How a two-helix minibinder meets ketosteroid isomerase

Let us begin with the surface. The target is ketosteroid isomerase from Cellvibrionales, an enzyme that shifts a double bond within steroid molecules. The binder covers a patch made of three pieces: the helix and tail that end the target's chain, a proline-containing loop, and a short stretch of strand. Greasy side chains lie there beside acidic ones, so both oily and charged partners are conceivable. The binder is a minibinder of 66 residues, built as two helices joined by a loop. Everything said here about shapes and outcomes is computed, from predicted structures judged at the interface, and nothing has been measured.

The target's sequence: MSISVLENAKPHPARTASMKSIQAVESKDRESWLSMWHPDGIIEDPVGVSPLNPEGDGHQGIEKITAFYDNVIANSNTHFHIRESFACGNECANVGTITGKTEDGSVTRCELVMVYKVDDDGKVLSLRAFWEFDELINDIF
The starting design: SEEIKELKKEAEIVKKILNILLKILFKAKGGDSEIKDEIADLILAYYRYLKKLKKKIKELEKEENQ

The predicted pose of the binder on its target:
């Protein structure tokens, strides 16, 4: 399993949340994925201004997080390979690669850092994904 | 083959267009929201086109290796 680094690492609430998020995304388990979120949570994927988020303000609140699942995750064929994981405070940074297949059979690769932040109950407060759209363009084969 | 070479040249041109459009998007921060959305849509359209070009090149290269 491409997340064995997470499974073998010392337990930590944010690492556990990140692992459950990855598993729900890969299995298309919408109910499990949505249930992880604090209602005031935010997704930034990628962080800042980008073609996917021209205002750079992210996807704030459960309504926009639900739309992110339905518009982005549900129609994707996304797989995670985590190489390193670092947990501090109520956050966990995972370093790795996301691969995806589109309907036309092309494969994308995205090197990134993902940071999950959780509340005291283990609900996700934020996901900040750091990746560079221009590097994705230059890395297509 | 000449077809593969021409497709590779087109892909390089599309990459240059994408990098220019990205610079324009970043410099438009704080600007008109509607214009930023249109620039972003254009970037995503060219990105999809680039992926189709790369897929076609790979298909043709596979056929030539048979």
């Amino acid at each position: 399993m491409s997340i064995s680094v997470l499974e073998n690492a010392k337990p930590h609430p944010a690492r556990t949340a990140s692992m459950k998020s990855i598993q729900a995304v890969e299995s298309k388990d919408r109910e499990s994925w949505l249930s992880m979120w604090h209602p005031d949570g935010i997704i930034e994927d990628p962080v800042g201004v980008s073609p996917l988020n021209p205002e750079g303000d992210g996807h704030q609140g459960i309504e926009k997080i639900t739309a992110f699942y339905d518009n982005v995750i549900a129609n994707s064929n996304t797989h995670f390979h985590i190489r390193e994981s670092f947990a501090c405070g109520n956050e966990c940074a995972n370093v790795g690669t996301i691969t995806g297949k589109t309907e036309d059979g092309s494969v994308t690769r995205c090197e990134l850092v993902m940071v999950y932040k959780v509340d005291d109950d283990g609900k996700v407060l934020s996901l900040r994904a750091f990746w560079e759209f221009d590097e994705l363009i230059n890395d297509i084969f | 083959s000449e077809e593969i070479k021409e497709l590779k040249k087109e892909a390089e041109i599309v990459k240059k267009i994408l990098n220019i459009l990205l610079k324009i998007l970043f410099k438009a921060k704080g600007g008109d929201s509607e214009i930023k959305d249109e620039i972003a849509d254009l970037i995503l359209a060219y990105y999809r086109y680039l992926k189709k070009l790369k897929k076609k090149i790979k298909e043709l290269e596979k056929e030539e290796n048979q």

Would the Leu18Glu + Ile43Met + Leu50Asn variant be preferred over the starting design for engaging the target? No, the starting design is predicted to bind better, so it stays. Leu18 is on the binder's first helix, Ile43 and Leu50 on its second. Neither version settles into a trustworthy predicted position, so there are no contacts to compare. Two of the swaps put polar or charged groups where there was oil, which may be costly, but the three came together and none can be singled out.

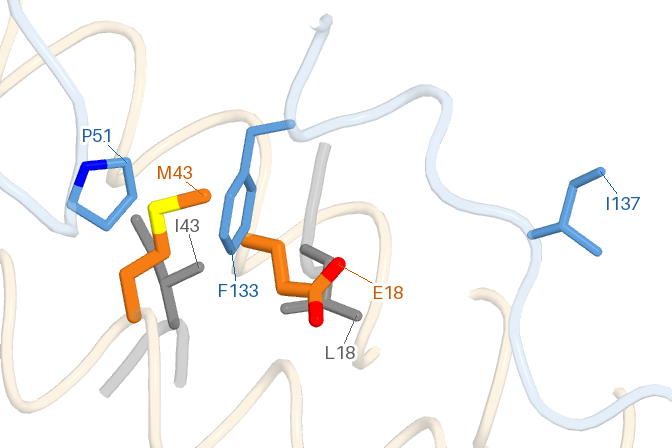
Leu18Glu and Ile43Met in close-up, old side chains gray, new ones orange, and the target's Pro51, Phe133 and Ile137 blue. Here and below, any dashes link polar atoms that lie close in one sampled model; the text counts only contacts that most of the models share.

Quick question: does Ile57Val make the binder grip the target better? Yes, predicted binding goes up, and the swap is carried forward. Residue 57 is near the end of the binder's second helix. The starting design gave no reliable picture of what Ile57 did; now Val57 rests against the target's Phe141, the last residue of its chain. Valine is still greasy, which suits an aromatic neighbor, but the contacts don't show why it should beat isoleucine.

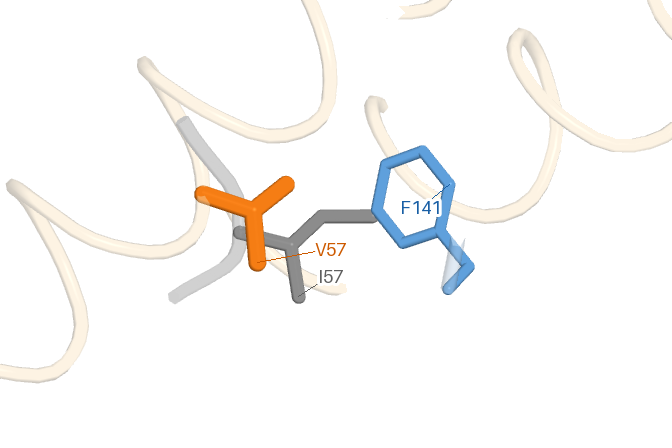
Ile57Val beside the target's Phe141.

If Asn19His + Asp37Gln + Tyr47Phe were made, would binding suffer? No, it is predicted to improve, and all three swaps are kept. On the first helix, Asn19 only grazed the target's Asp134 and Asn138; His19 sits firmly against Asp134 and Ile137 and hydrogen-bonds to Asn138. On the second, residue 37 touches Pro54 lightly before and after, while Phe47 keeps Tyr47's neighbors: Phe133, Leu136, Ile137 and Ile140. The binder's Ser33 also gains a hydrogen bond to Glu55. Histidine's fuller contact may help, though the round cannot separate the three.

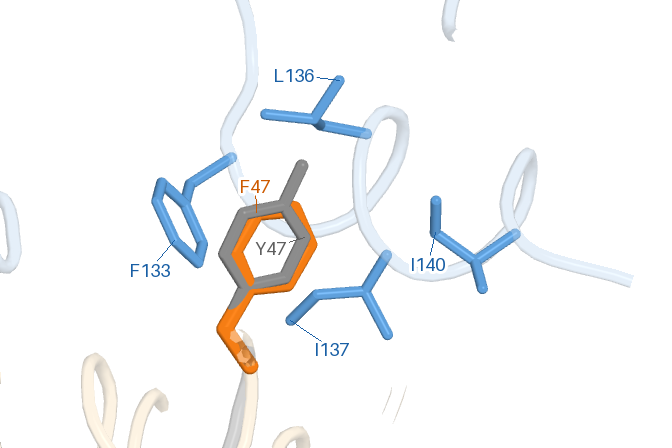
Tyr47Phe among the target's Phe133, Leu136, Ile137 and Ile140.

Does Leu22Ser impair binding? Yes, the prediction is a loss, and the best design so far stands. Leu22, on the first helix, nestles against the target's Pro51, Phe133 and Asp134. Ser22 keeps only a hydrogen bond to Asp134, even as the binder's Lys55 picks up one to the backbone of Asp104. This swap is alone, so the loss is its own: a small polar side chain probably cannot replace leucine's greasy bulk here.

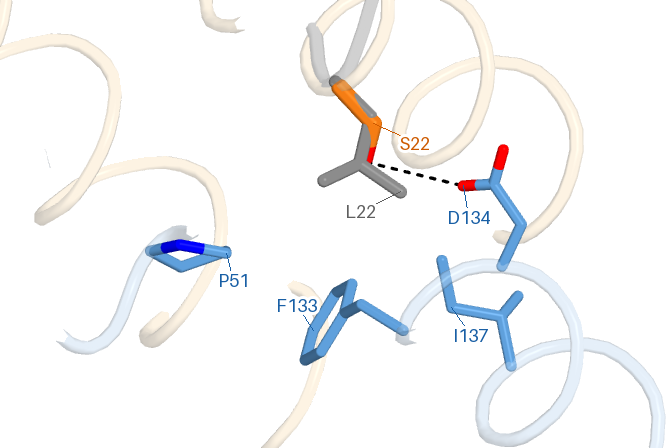
Leu22Ser near the target's Pro51, Phe133, Asp134 and Ile137.

What is the likely effect of Lys15Gln + Leu22Ile? Likely a large loss in binding, so neither swap is kept. Both residues are on the first helix. Lys15 lay along the target's Ile137 and Phe141 and hydrogen-bonded to the backbone of Ile140; Gln15 keeps Ile137 and bonds to Asn138 instead. Ile22 holds Phe133 and Asp134 but lets go of Pro51. The binder's Ala11 and Leu50 also leave Phe141, and His19 leaves Ile137. Isoleucine is as oily as leucine but branched differently, so shape may matter at 22, though the paired swap clouds the verdict.

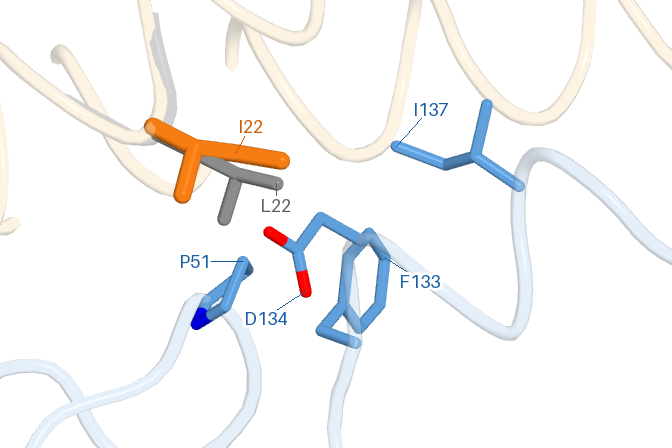
Leu22Ile near the target's Pro51, Phe133, Asp134 and Ile137.

Would the Leu22Gln + Leu44Phe + Lys51Arg variant be preferred over the best design so far? No, the existing design is predicted to bind far better, and it remains. Gln22 keeps Phe133 and hydrogen-bonds to Asp134 but loses Pro51. On the second helix, Phe44 holds the target's Pro51 and Leu52 but gives up Phe133. Arg51 looks splendid, with a hydrogen bond to Thr102, a salt bridge to Asp104, and contact with Ser106 and Ile140, where Lys51 merely brushed Ile140. Perhaps new polar bonds do not repay lost greasy contact, but three swaps share the blame.

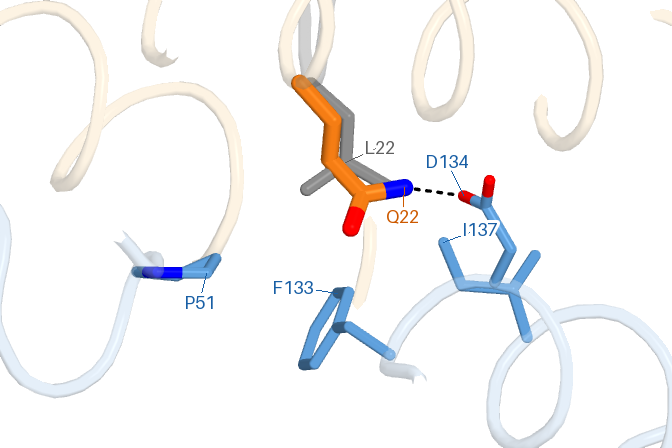
Leu22Gln near the target's Pro51, Phe133, Asp134 and Ile137.

Does Phe26Arg + Ala28Met + Lys55His make the binder hold the target better? Yes, predicted binding goes up, and this trio becomes part of the best design so far. Phe26, late in the first helix, leaned on the target's Val49; Arg26 forms a salt bridge with Asp134 instead. Residue 28, in the connecting loop, has no lasting contact either way. On the second helix, Lys55 had a salt bridge with Glu103 and lay against Asp104; His55 gives up the first, stays by Asp104 and hydrogen-bonds to its backbone. Arginine's positive charge plausibly suits acidic Asp134, but the gain belongs to the group.

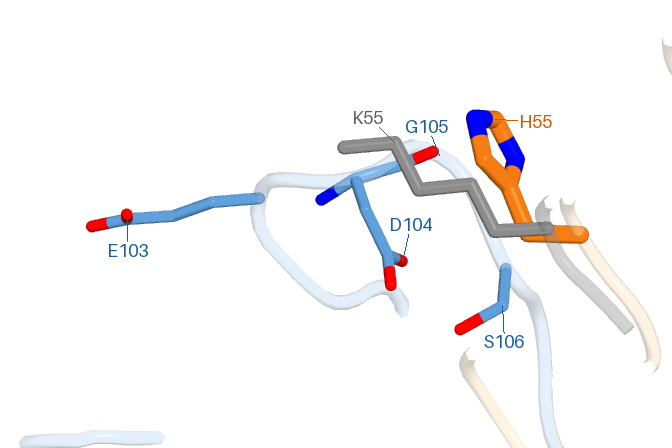
Lys55His near the target's Glu103, Asp104, Gly105 and Ser106.

If Ile13Lys + Lys51Met were made, would binding suffer? No, it is predicted to hold steady, and the design is left as it was. Residue 13, on the first helix, makes no steady contact with the target as isoleucine or as lysine. On the second helix, Met51 keeps Lys51's place against Thr108 and Ile140 and adds Ser106. Lysine's long carbon chain can already make greasy contact, which may be why methionine changes little.

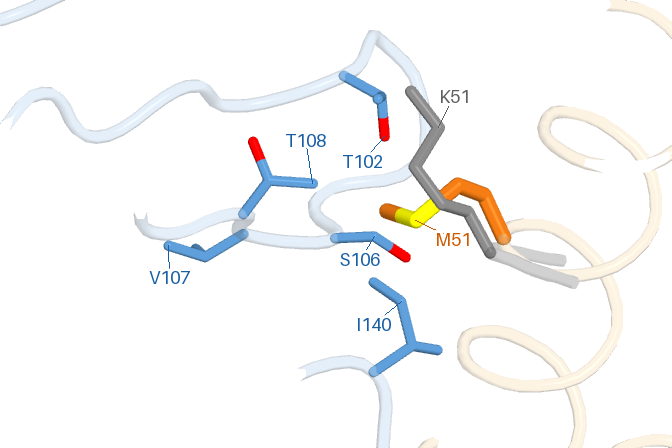
Lys51Met near the target's Thr102, Ser106, Val107, Thr108 and Ile140.

Does Lys51Met + Lys52Arg weaken the binder's hold? No; predicted binding is left intact, without a gain, so neither swap is adopted. Met51 touches the same target residues as Lys51, Thr108 and Ile140. Next to it on the second helix, Lys52 only grazed the target's Asp104, and Arg52 does not reach it steadily. So little contact was at stake at 52 that a quiet result is unsurprising.

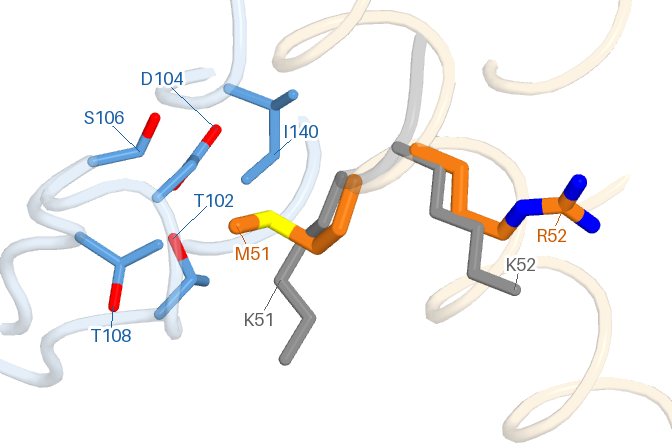
Lys51Met and Lys52Arg near the target's Thr102, Asp104, Ser106, Thr108 and Ile140.

What is the likely effect of Leu22Trp + Arg26Phe + Leu50Lys? Likely a large loss in binding, and the best design so far stays put. Trp22 actually touches more: Val49 and Ser50 join Pro51, Phe133 and Asp134. But Phe26 loses the salt bridge to Asp134 and merely grazes Val49. On the second helix, Leu50 rested on Ile140 and Phe141; the Lys50 side chain hydrogen-bonds to the backbones of Ile137 and Asp139 instead. Elsewhere the binder's Lys15 and His19 lose contacts, while Lys54 gains a salt bridge to Asp139. Losing the charge pairing at 26 may hurt, but no swap is isolated.

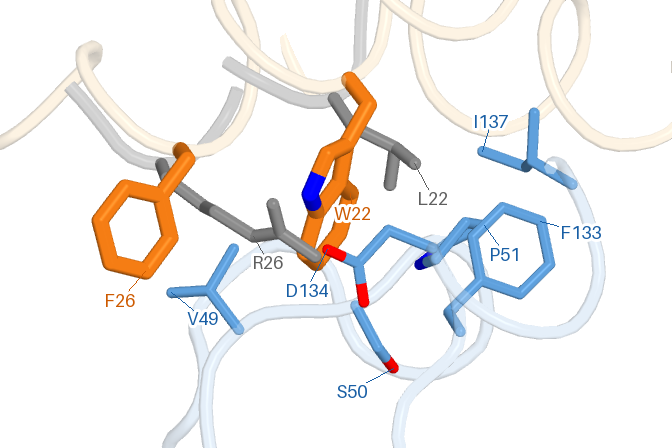
Leu22Trp and Arg26Phe near the target's Val49, Ser50, Pro51, Phe133, Asp134 and Ile137.

Would the Lys36His + Leu50Met + Lys52Glu variant be preferred over the best design so far? No, the current one is predicted to bind better and is retained. All three residues are on the second helix. Lys36 had a salt bridge with the target's Glu55; His36 has a hydrogen bond. Met50 keeps Leu50's contacts with Ile140 and Phe141, and Glu52 loses Lys52's light touch on Asp104. Ser33 also drops its bond to Glu55. One possible cause is a negative charge at 52, near acidic Asp104, but the trio hides which swap matters.

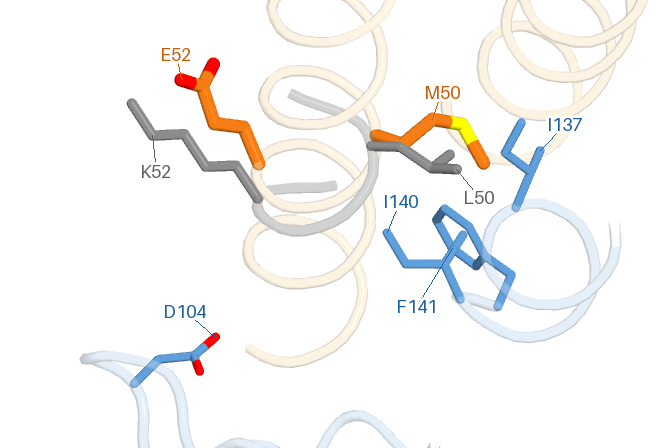
Leu50Met and Lys52Glu near the target's Asp104, Ile137, Ile140 and Phe141.

A quick one: does Glu59Gln make the binder bind better? No, predicted binding stays about the same, and Glu59 remains. It is near the end of the second helix and has no steady contact with the target, and neither does Gln59. Removing a charge that meets nothing on the target should cost little.

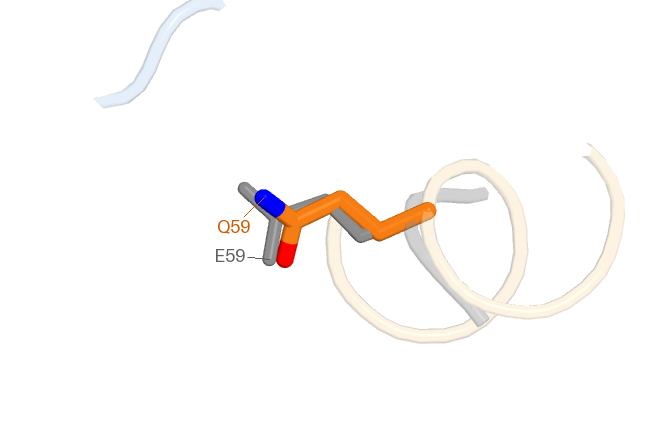
Glu59Gln, with no target residue close enough to be drawn.

If Ala40Glu + Phe47Gln + Leu50Pro were made, would binding suffer? Yes, badly, according to the prediction, so all three are dropped. On the second helix, Ala40 sat against the target's Pro51 and Pro54, Phe47 against Phe133, Leu136, Ile137 and Ile140, and Leu50 against Ile140 and Phe141. With the swaps, the model no longer places the binder reliably, so no new contacts can be read. Proline tends to break helices, a likely contributor, though the other two swaps also put polar groups on greasy ground.

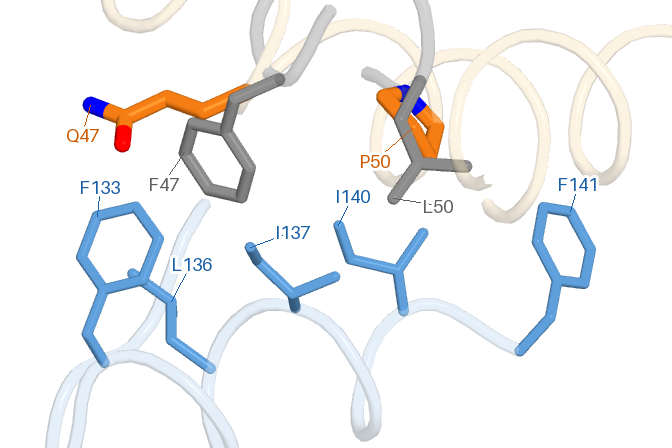
Phe47Gln and Leu50Pro near the target's Phe133, Leu136, Ile137, Ile140 and Phe141.

Does Arg48Ala impair binding? No; it is predicted to stay intact, and with no gain Arg48 is kept. This residue is on the second helix, right beside Phe47, yet neither arginine nor alanine has a steady contact with the target. With no partner there, the arginine's charge probably has little to lose.

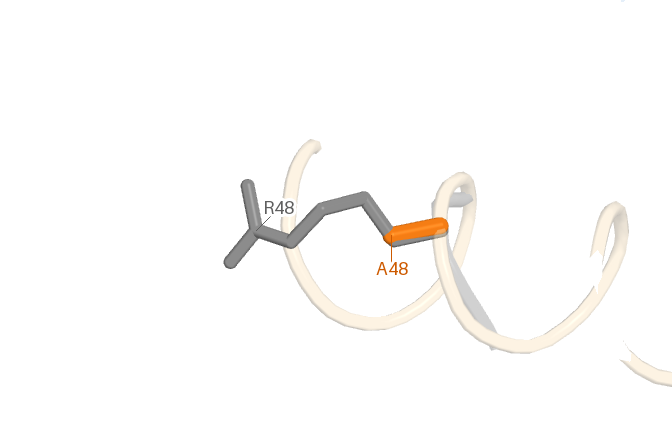
Arg48Ala, with no target residue close enough to be drawn.

What is the likely effect of Leu53Ala? Likely no real change in binding, so Leu53 stays. It rests on the target's Phe141 from the second helix, and the smaller Ala53 still does, although the binder's Leu50 loses its own contact with Phe141. Alanine is small but still nonpolar, which may be enough here.

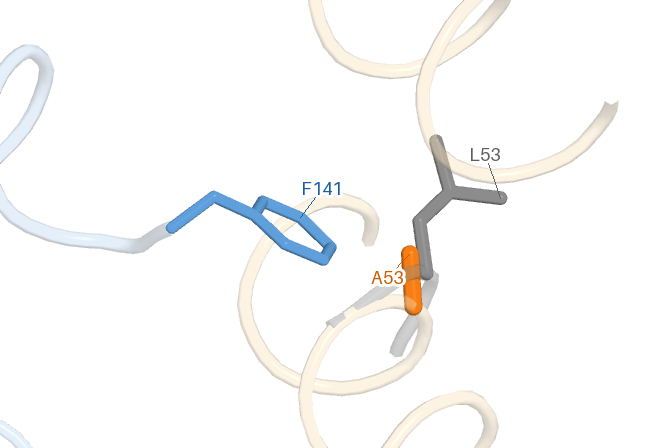
Leu53Ala beside the target's Phe141.

Would the Lys15Ile + Ser33Lys variant be preferred over the best design so far? No; neither is predicted to bind better, and the design is unchanged. Ile15, on the first helix, keeps the target's Ile137 but leaves Phe141. At the start of the second, Ser33 hydrogen-bonded to Glu55, and Lys33 lies against that same residue. Leu53 also leaves Phe141. Greasy isoleucine still suits Ile137, which may soften the loss.

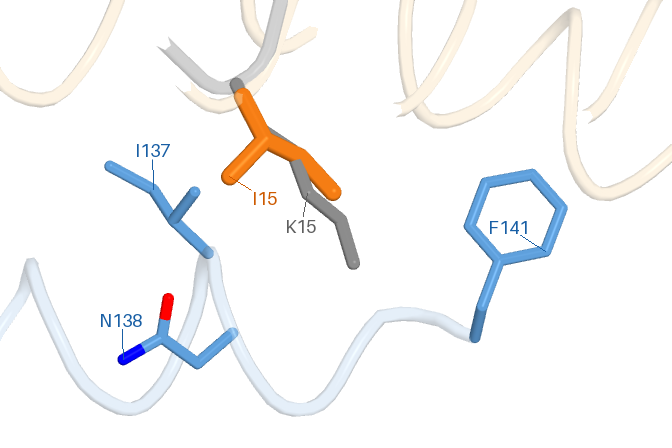
Lys15Ile near the target's Ile137, Asn138 and Phe141.

Does Ala11Phe + Gln37Leu improve the binder's grip? No, predicted binding stays about the same, and neither swap is taken up. Ala11, on the first helix, touched the target's Phe141, but the larger Phe11 has no steady contact. Leu37, on the second, grazes Pro54 just as Gln37 did. Around them the binder's Lys15, Leu50 and Leu53 leave Phe141, while Lys58 reaches it, Leu22 gains Ile137 and Leu25 gains Pro51. Gains and losses may simply offset each other.

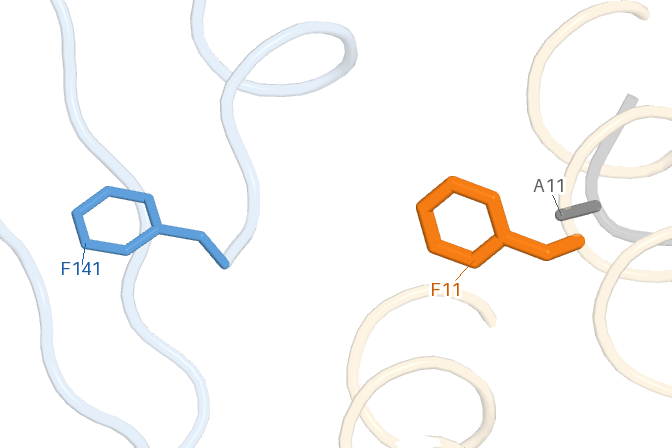
Ala11Phe near the target's Phe141.

If Lys51Met + Val57Trp were made, would binding suffer? No, it is predicted to hold steady, and the best design so far carries on unaltered. Met51 again meets Thr108 and Ile140, now with Thr102. Trp57 stays against the target's Phe141, as Val57 did, and the Lys15 side chain hydrogen-bonds to that residue's backbone. Both valine and tryptophan are greasy enough for an aromatic neighbor, so the added size seems to bring little.

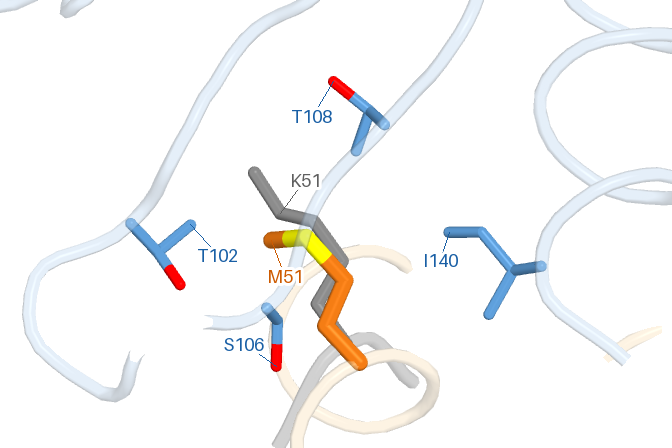
Lys51Met near the target's Thr102, Ser106, Thr108 and Ile140.

Does Lys51Met + Leu53Ile impair binding? No, it is predicted to improve it, and both swaps are carried forward. On the second helix, Met51 lies against the target's Ser106, Thr108 and Ile140, while Ile53 only grazes Phe141, where Leu53 sat firmly. The binder's Lys8 moves onto Phe141, and the Lys15 side chain hydrogen-bonds to the backbone of Ile140, but Lys15 and Leu50 both leave Phe141. These trades do not clearly explain the gain, and it cannot be assigned to either swap.

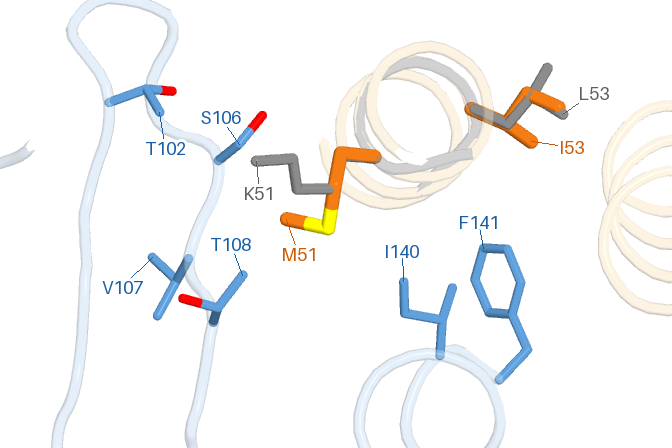
Lys51Met and Leu53Ile near the target's Thr102, Ser106, Val107, Thr108, Ile140 and Phe141.

That last variant is the best design overall, predicted to be far better than the start, with a confidently modelled interface. Its sequence: SEEIKELKKEAEIVKKILHILLKILRKMKGGDSEIKQEIADLILAYFRYLMKIKHKVKELEKEENQ

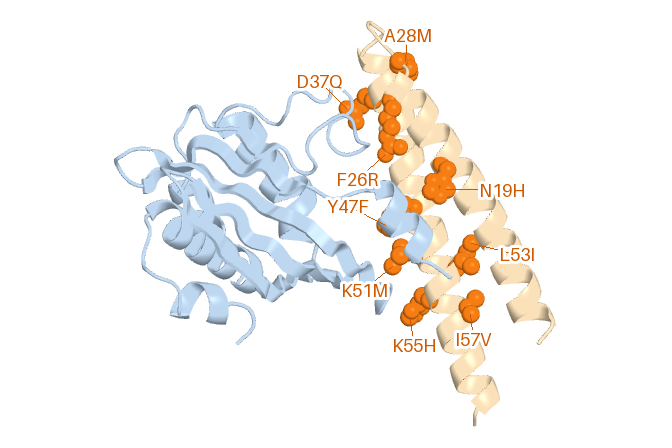
The whole final complex, target pale blue and binder pale orange, with the side chains that differ from the start as orange spheres.

So what does this target want from a binder? The predictions favor a greasy seam between the two helices, facing Pro51, Phe133, Ile137 and Ile140. Leucine at 22 is the best supported part: serine alone weakens it, and isoleucine, glutamine and tryptophan all appear in losing groups. Phenylalanine at 47 and leucine at 44 and 50 also look worth keeping, though their replacements were never tested alone.

Around that seam, the predictions favor positive charge facing acid: Arg26 toward Asp134, and Lys36 toward Glu55. His19 and His55 add polar contacts near Asp134 and Asp104. All of this rests on grouped swaps, so hold it loosely. Position 51 accepts lysine or methionine, and the contacts around Phe141 shift often with little predicted effect.

What should be avoided? Polar side chains in the seam, proline within the second helix, and trust in a new hydrogen bond to make up for lost greasy contact. Positions 48 and 59, which have no steady contact with the target, look free to vary.